User: How can a small binder cover a site where greasy side chains lie among charged ones, without burying a charge that has no partner? The target is a DUF3221 domain-containing protein from Brevibacillus.

Target: MTASLPPITSATKIVVKDSTDALEMLGTSGEVTEVTTTADGHTQLTIKGEKLSDQSVEHITLTLTDDTPIIGTKDNQPIQVDDLEKGAKVFGFYGPKMTRSLPPIAEAVKIVVEKE

Starting minibinder: SALEAAAKAAVLDAPDNELVDLTVTVDGKTWKGFARKRTDGDVTYYNAFFFYRDPDTGEVEAEFLKGEIDNNS

Here is the predicted structure of the unmutated complex.
């Protein structure tokens, strides 16, 4: 058995599909535990709860921009960032790029606010 | 699933990474959500999120979906 193919015994098998993970949208469901504003005027929301996917995290700080959509679950209405309060129940969506802080910081893609 | 099929259909003509809002009714529940697609090499992927707010209780159910889109239109 000498010529069928190069053996895989060299342990050079590469299984990584890193480009896919770089584009994935992540999500966290939970309560807003902190609302802060950066020195340059961007709102940051800290959410603690449950991850929506295996690569998501349970505790995260999301930085919002002027373009970040914020909608409510009742009638899908737009929500002003100034109306987000500590204790609100939200779903936060972000890309896989995060800081290595605790909690990690990522840029928000979209925020959905549960209206009770 | 009906939510998965609707998400894939909604994003087919959209630009990559653009969120597309959609509404899907399944078994008497009307779900609101959004989806986007992204292309990585020769493969197209989608992500979608749907929520349903029960009008009687106010409770929210949510579905977070991801997958590949086949060129199957």
């Amino acid at each position: 058995m000498t010529a069928s193919l190069p053996p895989i015994t060299s342990a050079t098998k590469i299984v990584v599909k890193d480009s896919t993970d770089a584009l994935e949208m992540l999500g966290t469901s939970g309560e807003v535990t902190e609302v802060t504003t950066t020195a340059d005027g961007h709102t940051q929301l800290t959410i603690k709860g449950e991850k929506l996917s295996d690569q998501s995290v349970e505790h995260i700080t999301l930085t919002l921009t002027d373009d970040t959509p914020i909608i409510g679950t009742k009638d899908n209405q737009p929500i002003q960032v100034d109306d987000l309060e500590k204790g609100a129940k939200v779903f936060g969506f972000y890309g896989p790029k995060m800081t290595r802080s605790l909690p990690p910081i990522a840029e928000a893609v979209k925020i959905v606010v549960e209206k009770e | 699933s009906a939510l998965e099929a609707a998400a894939k259909a909604a994003v087919l003509d959209a630009p990559d990474n653009e969120l597309v809002d959609l509404t899907v009714t399944v078994d008497g529940k009307t779900w609101k959500g959004f989806a986007r697609k992204r292309t990585d090499g020769d493969v197209t992927y989608y992500n979608a999120f749907f929520f349903y707010r029960d009008p009687d209780t106010g409770e929210v159910e949510a579905e977070f979906l991801k997958g590949e889109i086949d060129n199957n239109s």

Model: The starting design lays a sheet against it, setting phenylalanines on nonpolar target residues and pairing binder D21 and K66 with target K110 and E24. Every structure and outcome here is computed, not measured. Each step modifies the baseline, the best design so far.

User: Which direction does binding move with F51W and V60I?

Model: Upward, in the prediction. On strand 3, W51 keeps the phenylalanine's contacts with target T73 and V112, reaches I71 and N76, and hydrogen-bonds to the T73 backbone. On strand 4, I60 meets target T73, F91 and E114, as valine does. The larger side chains may fill this area better, though neither can take sole credit. Both substitutions enter the baseline.

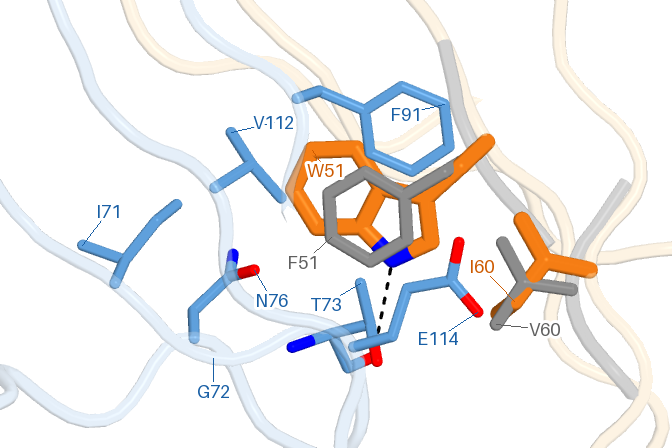
F51W and V60I near target I71, T73, N76, F91, V112 and E114, with old side chains gray, new ones orange and target residues blue. Only one of the repeated predictions is pictured each time, with dashes for its possible hydrogen bonds; a bond that most other predictions lack is treated as absent in the text.

User: Judge the T39S and I60S variant: does binding drop?

Model: Yes, predicted binding drops sharply. Binder T39, on strand 2, only grazes target L23, so has little to lose. S60 gives up isoleucine's fit against target T73, F91 and E114, and the binder shifts. Losing that nonpolar bulk is the likelier cause. The baseline stands.

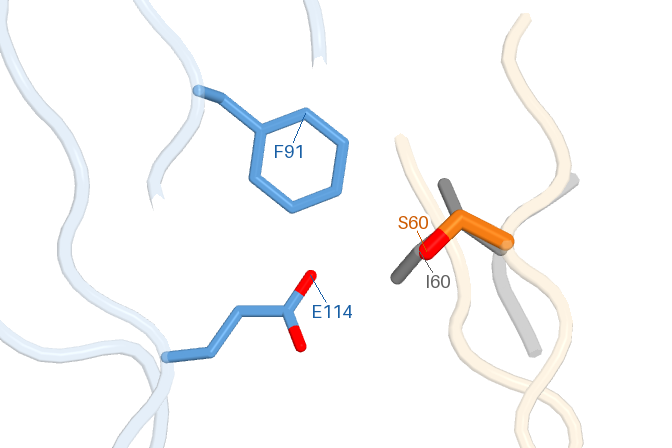
I60S near target F91 and E114, with the old binder overlaid on the new pose.

User: Do L19S and K66N give better affinity than the baseline has?

Model: No, much poorer predicted affinity. In a binder loop, S19 trades leucine's packing against target V109 and K110 for a hydrogen bond to K110. On strand 4, N66 loses the salt bridge to target E24, and the binder moves. Either loss could matter, and neither substitution is kept.

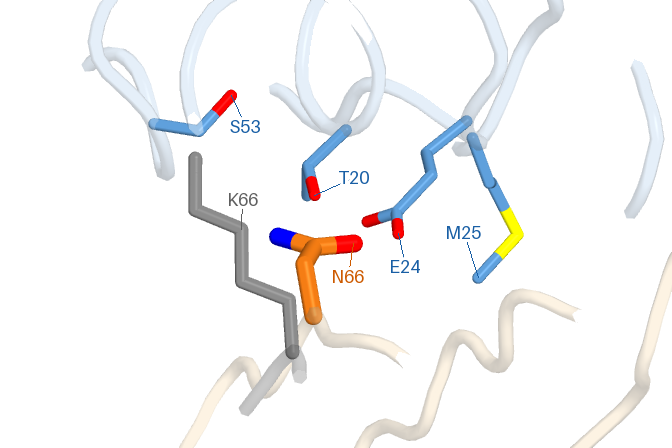
K66N near target T20, E24, M25 and S53.

User: Are A62I and K66L likely to strengthen binding?

Model: No, they are predicted to be about neutral, so the baseline stays. On strand 4, I62 meets target F91 as alanine does, while L66 replaces the salt bridge with packing against target V15 and E24. The binder resettles, gaining some contacts and losing others. That salt bridge seems replaceable, which casts suspicion on L19S in the previous step.

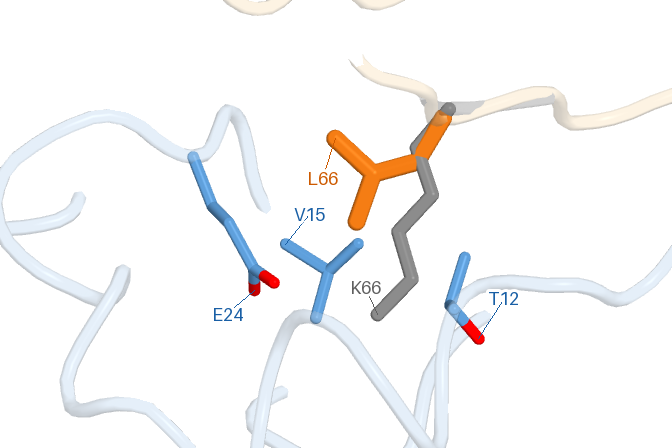
K66L near target T12, V15 and E24, with the old binder overlaid on the new pose.

User: Which way does binding move with D40G and A62Y?

Model: Upward, as modelled. On strand 2, G40 gives up aspartate's hydrogen bond to the target S19 backbone. Y62 extends beyond alanine's contact with target F91 to reach L52. The ring plausibly covers more nonpolar surface, although the glycine may also contribute. Both substitutions join the baseline.

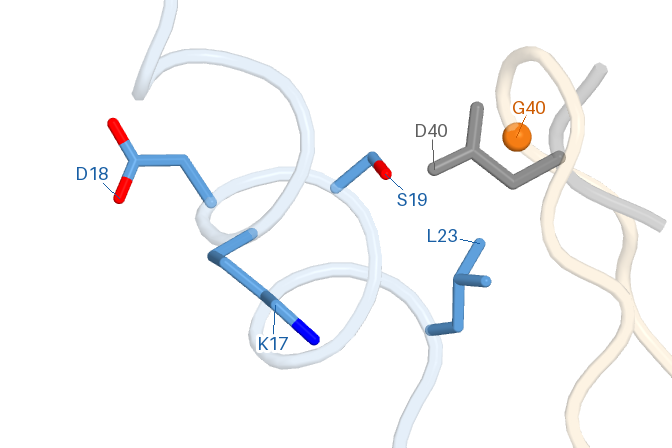
D40G near target K17, D18, S19 and L23.

User: Judge G40L with Y45W: does binding drop?

Model: Yes, it is expected to drop steeply. In the baseline, G40 skims target S19 and L23, while Y45 on strand 3 rests against target T20, L23 and E24. Larger residues might crowd this helical stretch, but the variant cannot be placed reliably, so no contacts confirm that. Neither is kept.

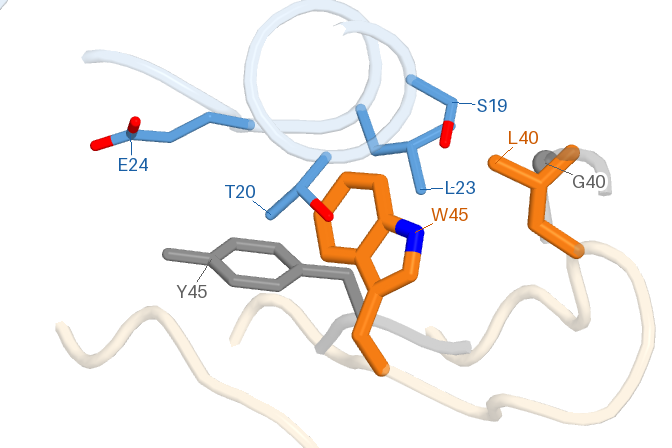
Y45W and G40L, overlaid on the earlier pose, near target S19, T20, L23 and E24.

User: Do K32R and F64E improve on the baseline's affinity?

Model: No, computed affinity is far poorer. On strand 2, R32 keeps contact with target N76 and adds hydrogen bonds to the T73 and K74 backbone. On strand 4, however, E64 abandons the ring's contacts with target M25, L26, L52, S53 and F93, and lies near target E24 as the binder shifts. Lost packing and charge repulsion probably outweigh the new bonds. The baseline stands.

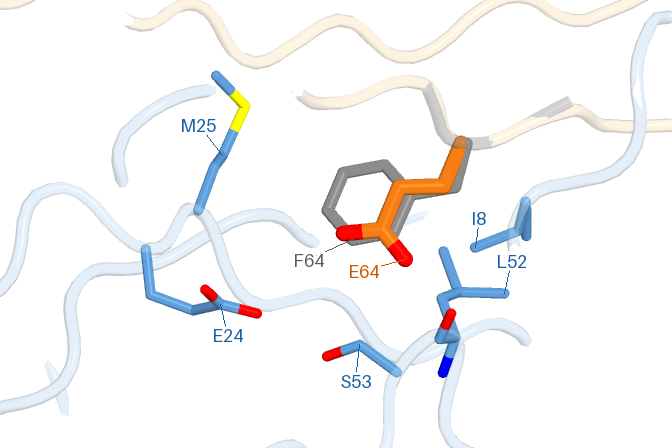
F64E near target E24, M25, L52 and S53, with the old binder overlaid on the new pose.

User: Are Y45N and W51S likely to strengthen binding?

Model: No, they are predicted to weaken it greatly and are dropped. Small polar groups replace two rings, one against target T20, L23 and E24, the other against I71, T73 and V112. No dependable arrangement emerges, so lost surface coverage is only an inference.

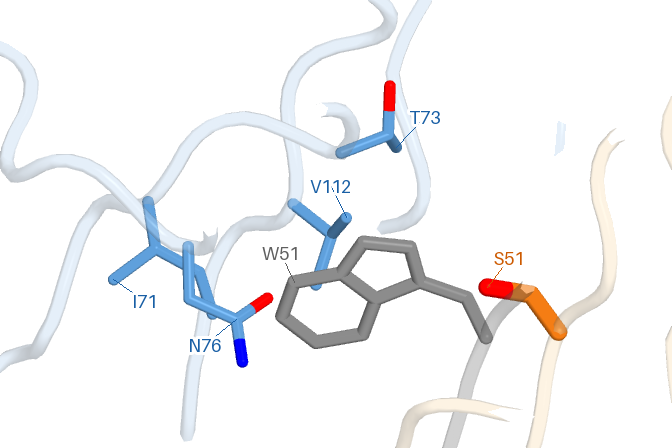
W51S near target I71, T73, N76 and V112.

User: Where does binding go with L19F and Y62I?

Model: Far downward, by prediction. F19 keeps target K110 but exchanges V109 for M25, and I62 keeps target F91 but loses L52. Both residues remain hydrophobic, suggesting that shape and reach matter too. The baseline is unchanged.

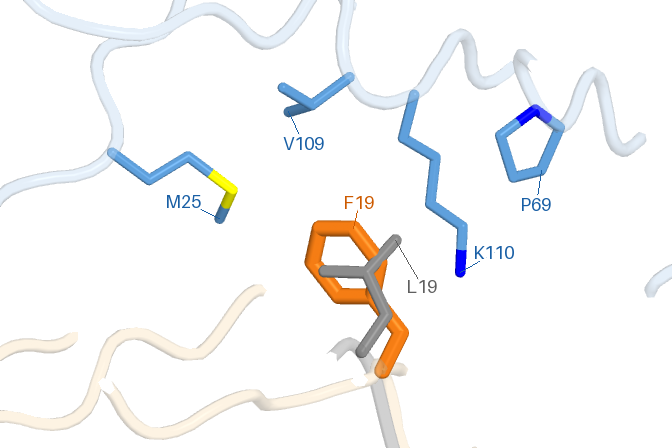
L19F near target M25, P69, V109 and K110.

User: Judge L19A with D21S: does binding fall?

Model: Yes, modelled binding falls heavily, and neither is kept. A19 loses leucine's hold on target V109 and K110, while S21, on strand 1, loses aspartate's salt bridge to that same lysine. Lysine offers both a nonpolar stem and a charged tip, and the original pair plausibly satisfies both.

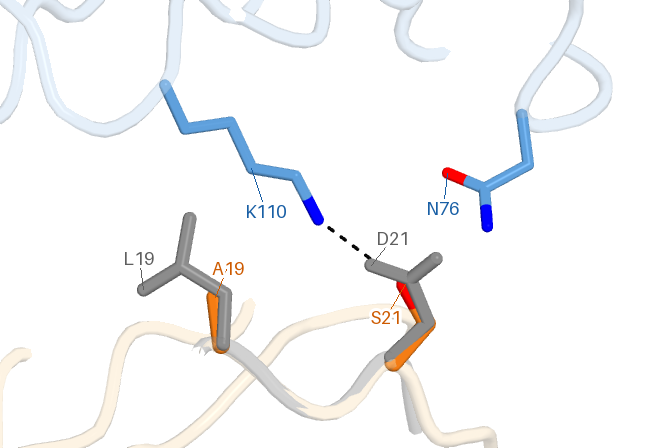
L19A and D21S near target N76 and K110, with the old binder overlaid on the new pose.

User: Do F34Q and E68Q give better affinity than the baseline?

Model: No, expected affinity is much poorer. Binder F34, on strand 2, lies against target M25, F93 and K110, whereas E68, on strand 4, only brushes target T20. Losing the ring is the more plausible cause, though the variant's placement is too uncertain to show it. The baseline stays.

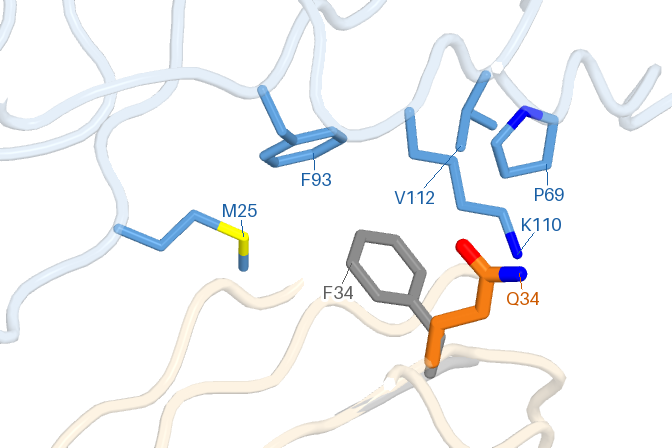
F34Q, overlaid on the earlier pose, near target M25, F93 and K110.

User: Is F49V with E68L likely to strengthen binding?

Model: No, the prediction is much weaker binding, so both are set aside. Binder F49, on strand 3, covers target F91, F93 and V112, and valine may be too short to do so. The variant has no trustworthy docked structure, and a contribution from E68L cannot be excluded.

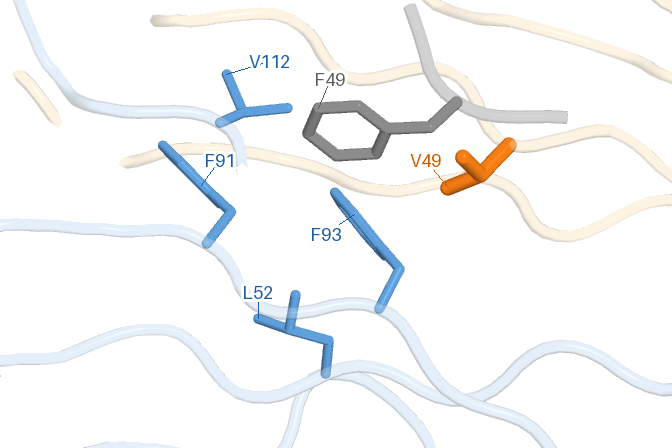
F49V near target L52, F91, F93 and V112.

User: Which direction does binding take with G40I and Y45K?

Model: Steeply downward, as computed. The binder shifts, and neither new residue holds a lasting contact. Tyrosine's packing against target T20, L23 and E24 disappears, and lysine finds no salt bridge with E24 in return. A flexible charged chain seems a poor replacement for that ring, though G40I may share the blame. The baseline stands.

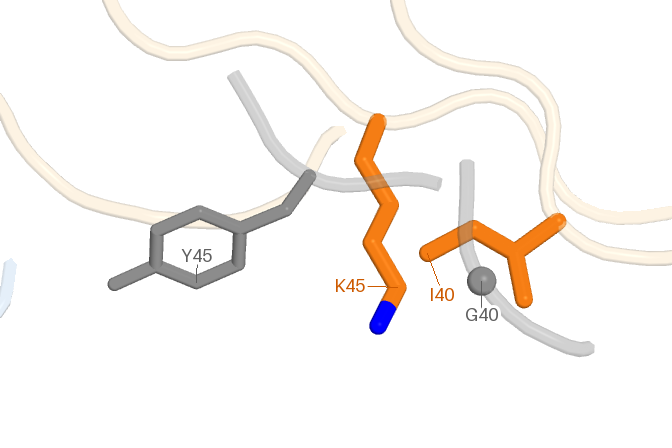
Y45K and G40I, with the old binder overlaid on the new pose.

User: Judge W51Y with F64I: does binding drop?

Model: No, predicted binding holds about steady. Y51 loses target I71 but keeps T73, V112 and the hydrogen bond to N76 that tryptophan makes in the current baseline. I64 retains only target L52 from phenylalanine's broad patch. Both positions appear to tolerate somewhat smaller residues that still offer nonpolar surface. The baseline is retained.

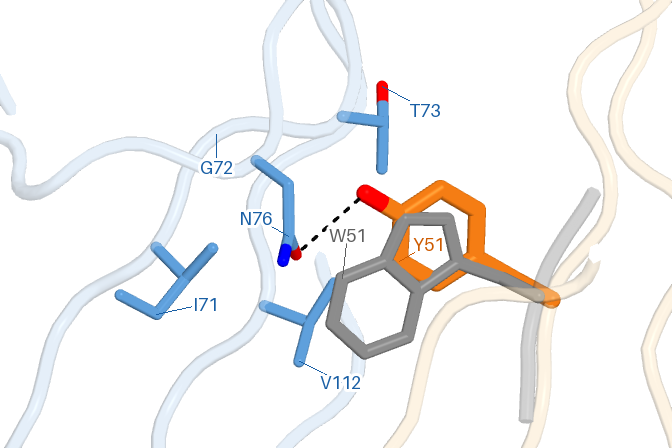
W51Y near target I71, T73, N76 and V112.

User: Do L19F and R36S give better affinity than the baseline has?

Model: No, poorer predicted affinity, and neither is kept. Here F19 retains target V109 and K110 and adds M25. On strand 2, S36 loses arginine's contact with target M25, and binder N47 loses its hydrogen bond to the M25 backbone. Disturbance around that methionine may be responsible, through either substitution.

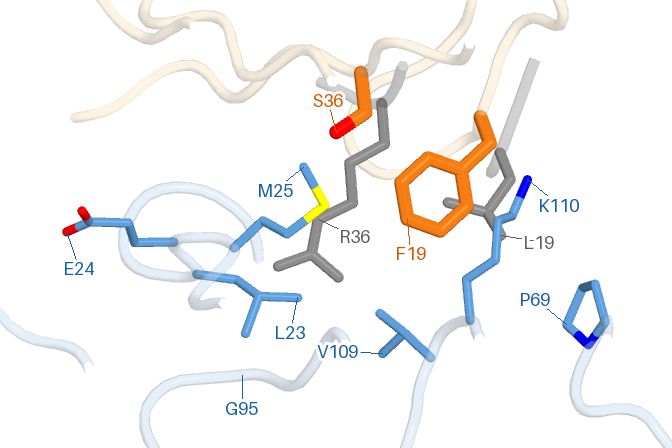
L19F and R36S near target E24, M25, V109 and K110.

User: Are D21P and F49R likely to strengthen binding?

Model: No, they are expected to weaken it severely and are not adopted. Proline cannot form the salt bridge to target K110 and may distort strand 1, while arginine brings charge to the position facing target F91, F93 and V112. These are chemical inferences, since the modelled complex is unreliable.

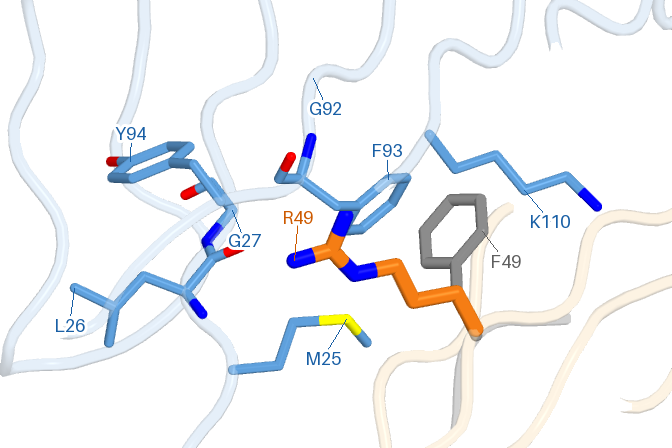
F49R, overlaid on the earlier pose, near target M25, L26, F93 and K110.

User: Which design is best overall?

Model: The one carrying D40G, F51W, V60I and A62Y. Its interface is confidently modelled, and it is predicted to bind far better than the start.

Final sequence: SALEAAAKAAVLDAPDNELVDLTVTVDGKTWKGFARKRTGGDVTYYNAFFWYRDPDTGEIEYEFLKGEIDNNS

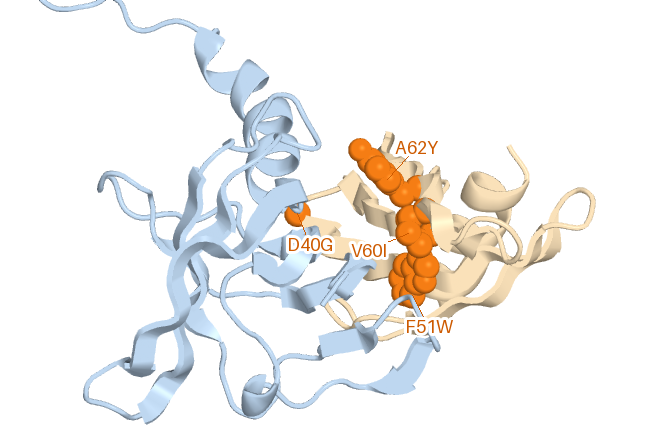
The final complex, with the target pale blue, the binder pale orange and side chains that differ from the start as orange spheres.

User: What does this target want from a binder?

Model: The predictions favor a broad nonpolar sheet face, with binder F34 and F49 over target M25, F91, F93 and V112. Around them, they favor tryptophan or tyrosine at binder position 51, isoleucine at 60, tyrosine at 62, and phenylalanine or isoleucine at 64. At the edges, they favor binder L19 and D21 around target K110, and binder Y45 with G40 beside the target helix. The salt bridge from binder K66 looks negotiable.

They disfavor charges at binder positions 49 and 64, small or polar replacements for the packing residues, and possibly extra bulk at 19 and 40. Because every step pairs two substitutions, each preference for a single position remains an inference.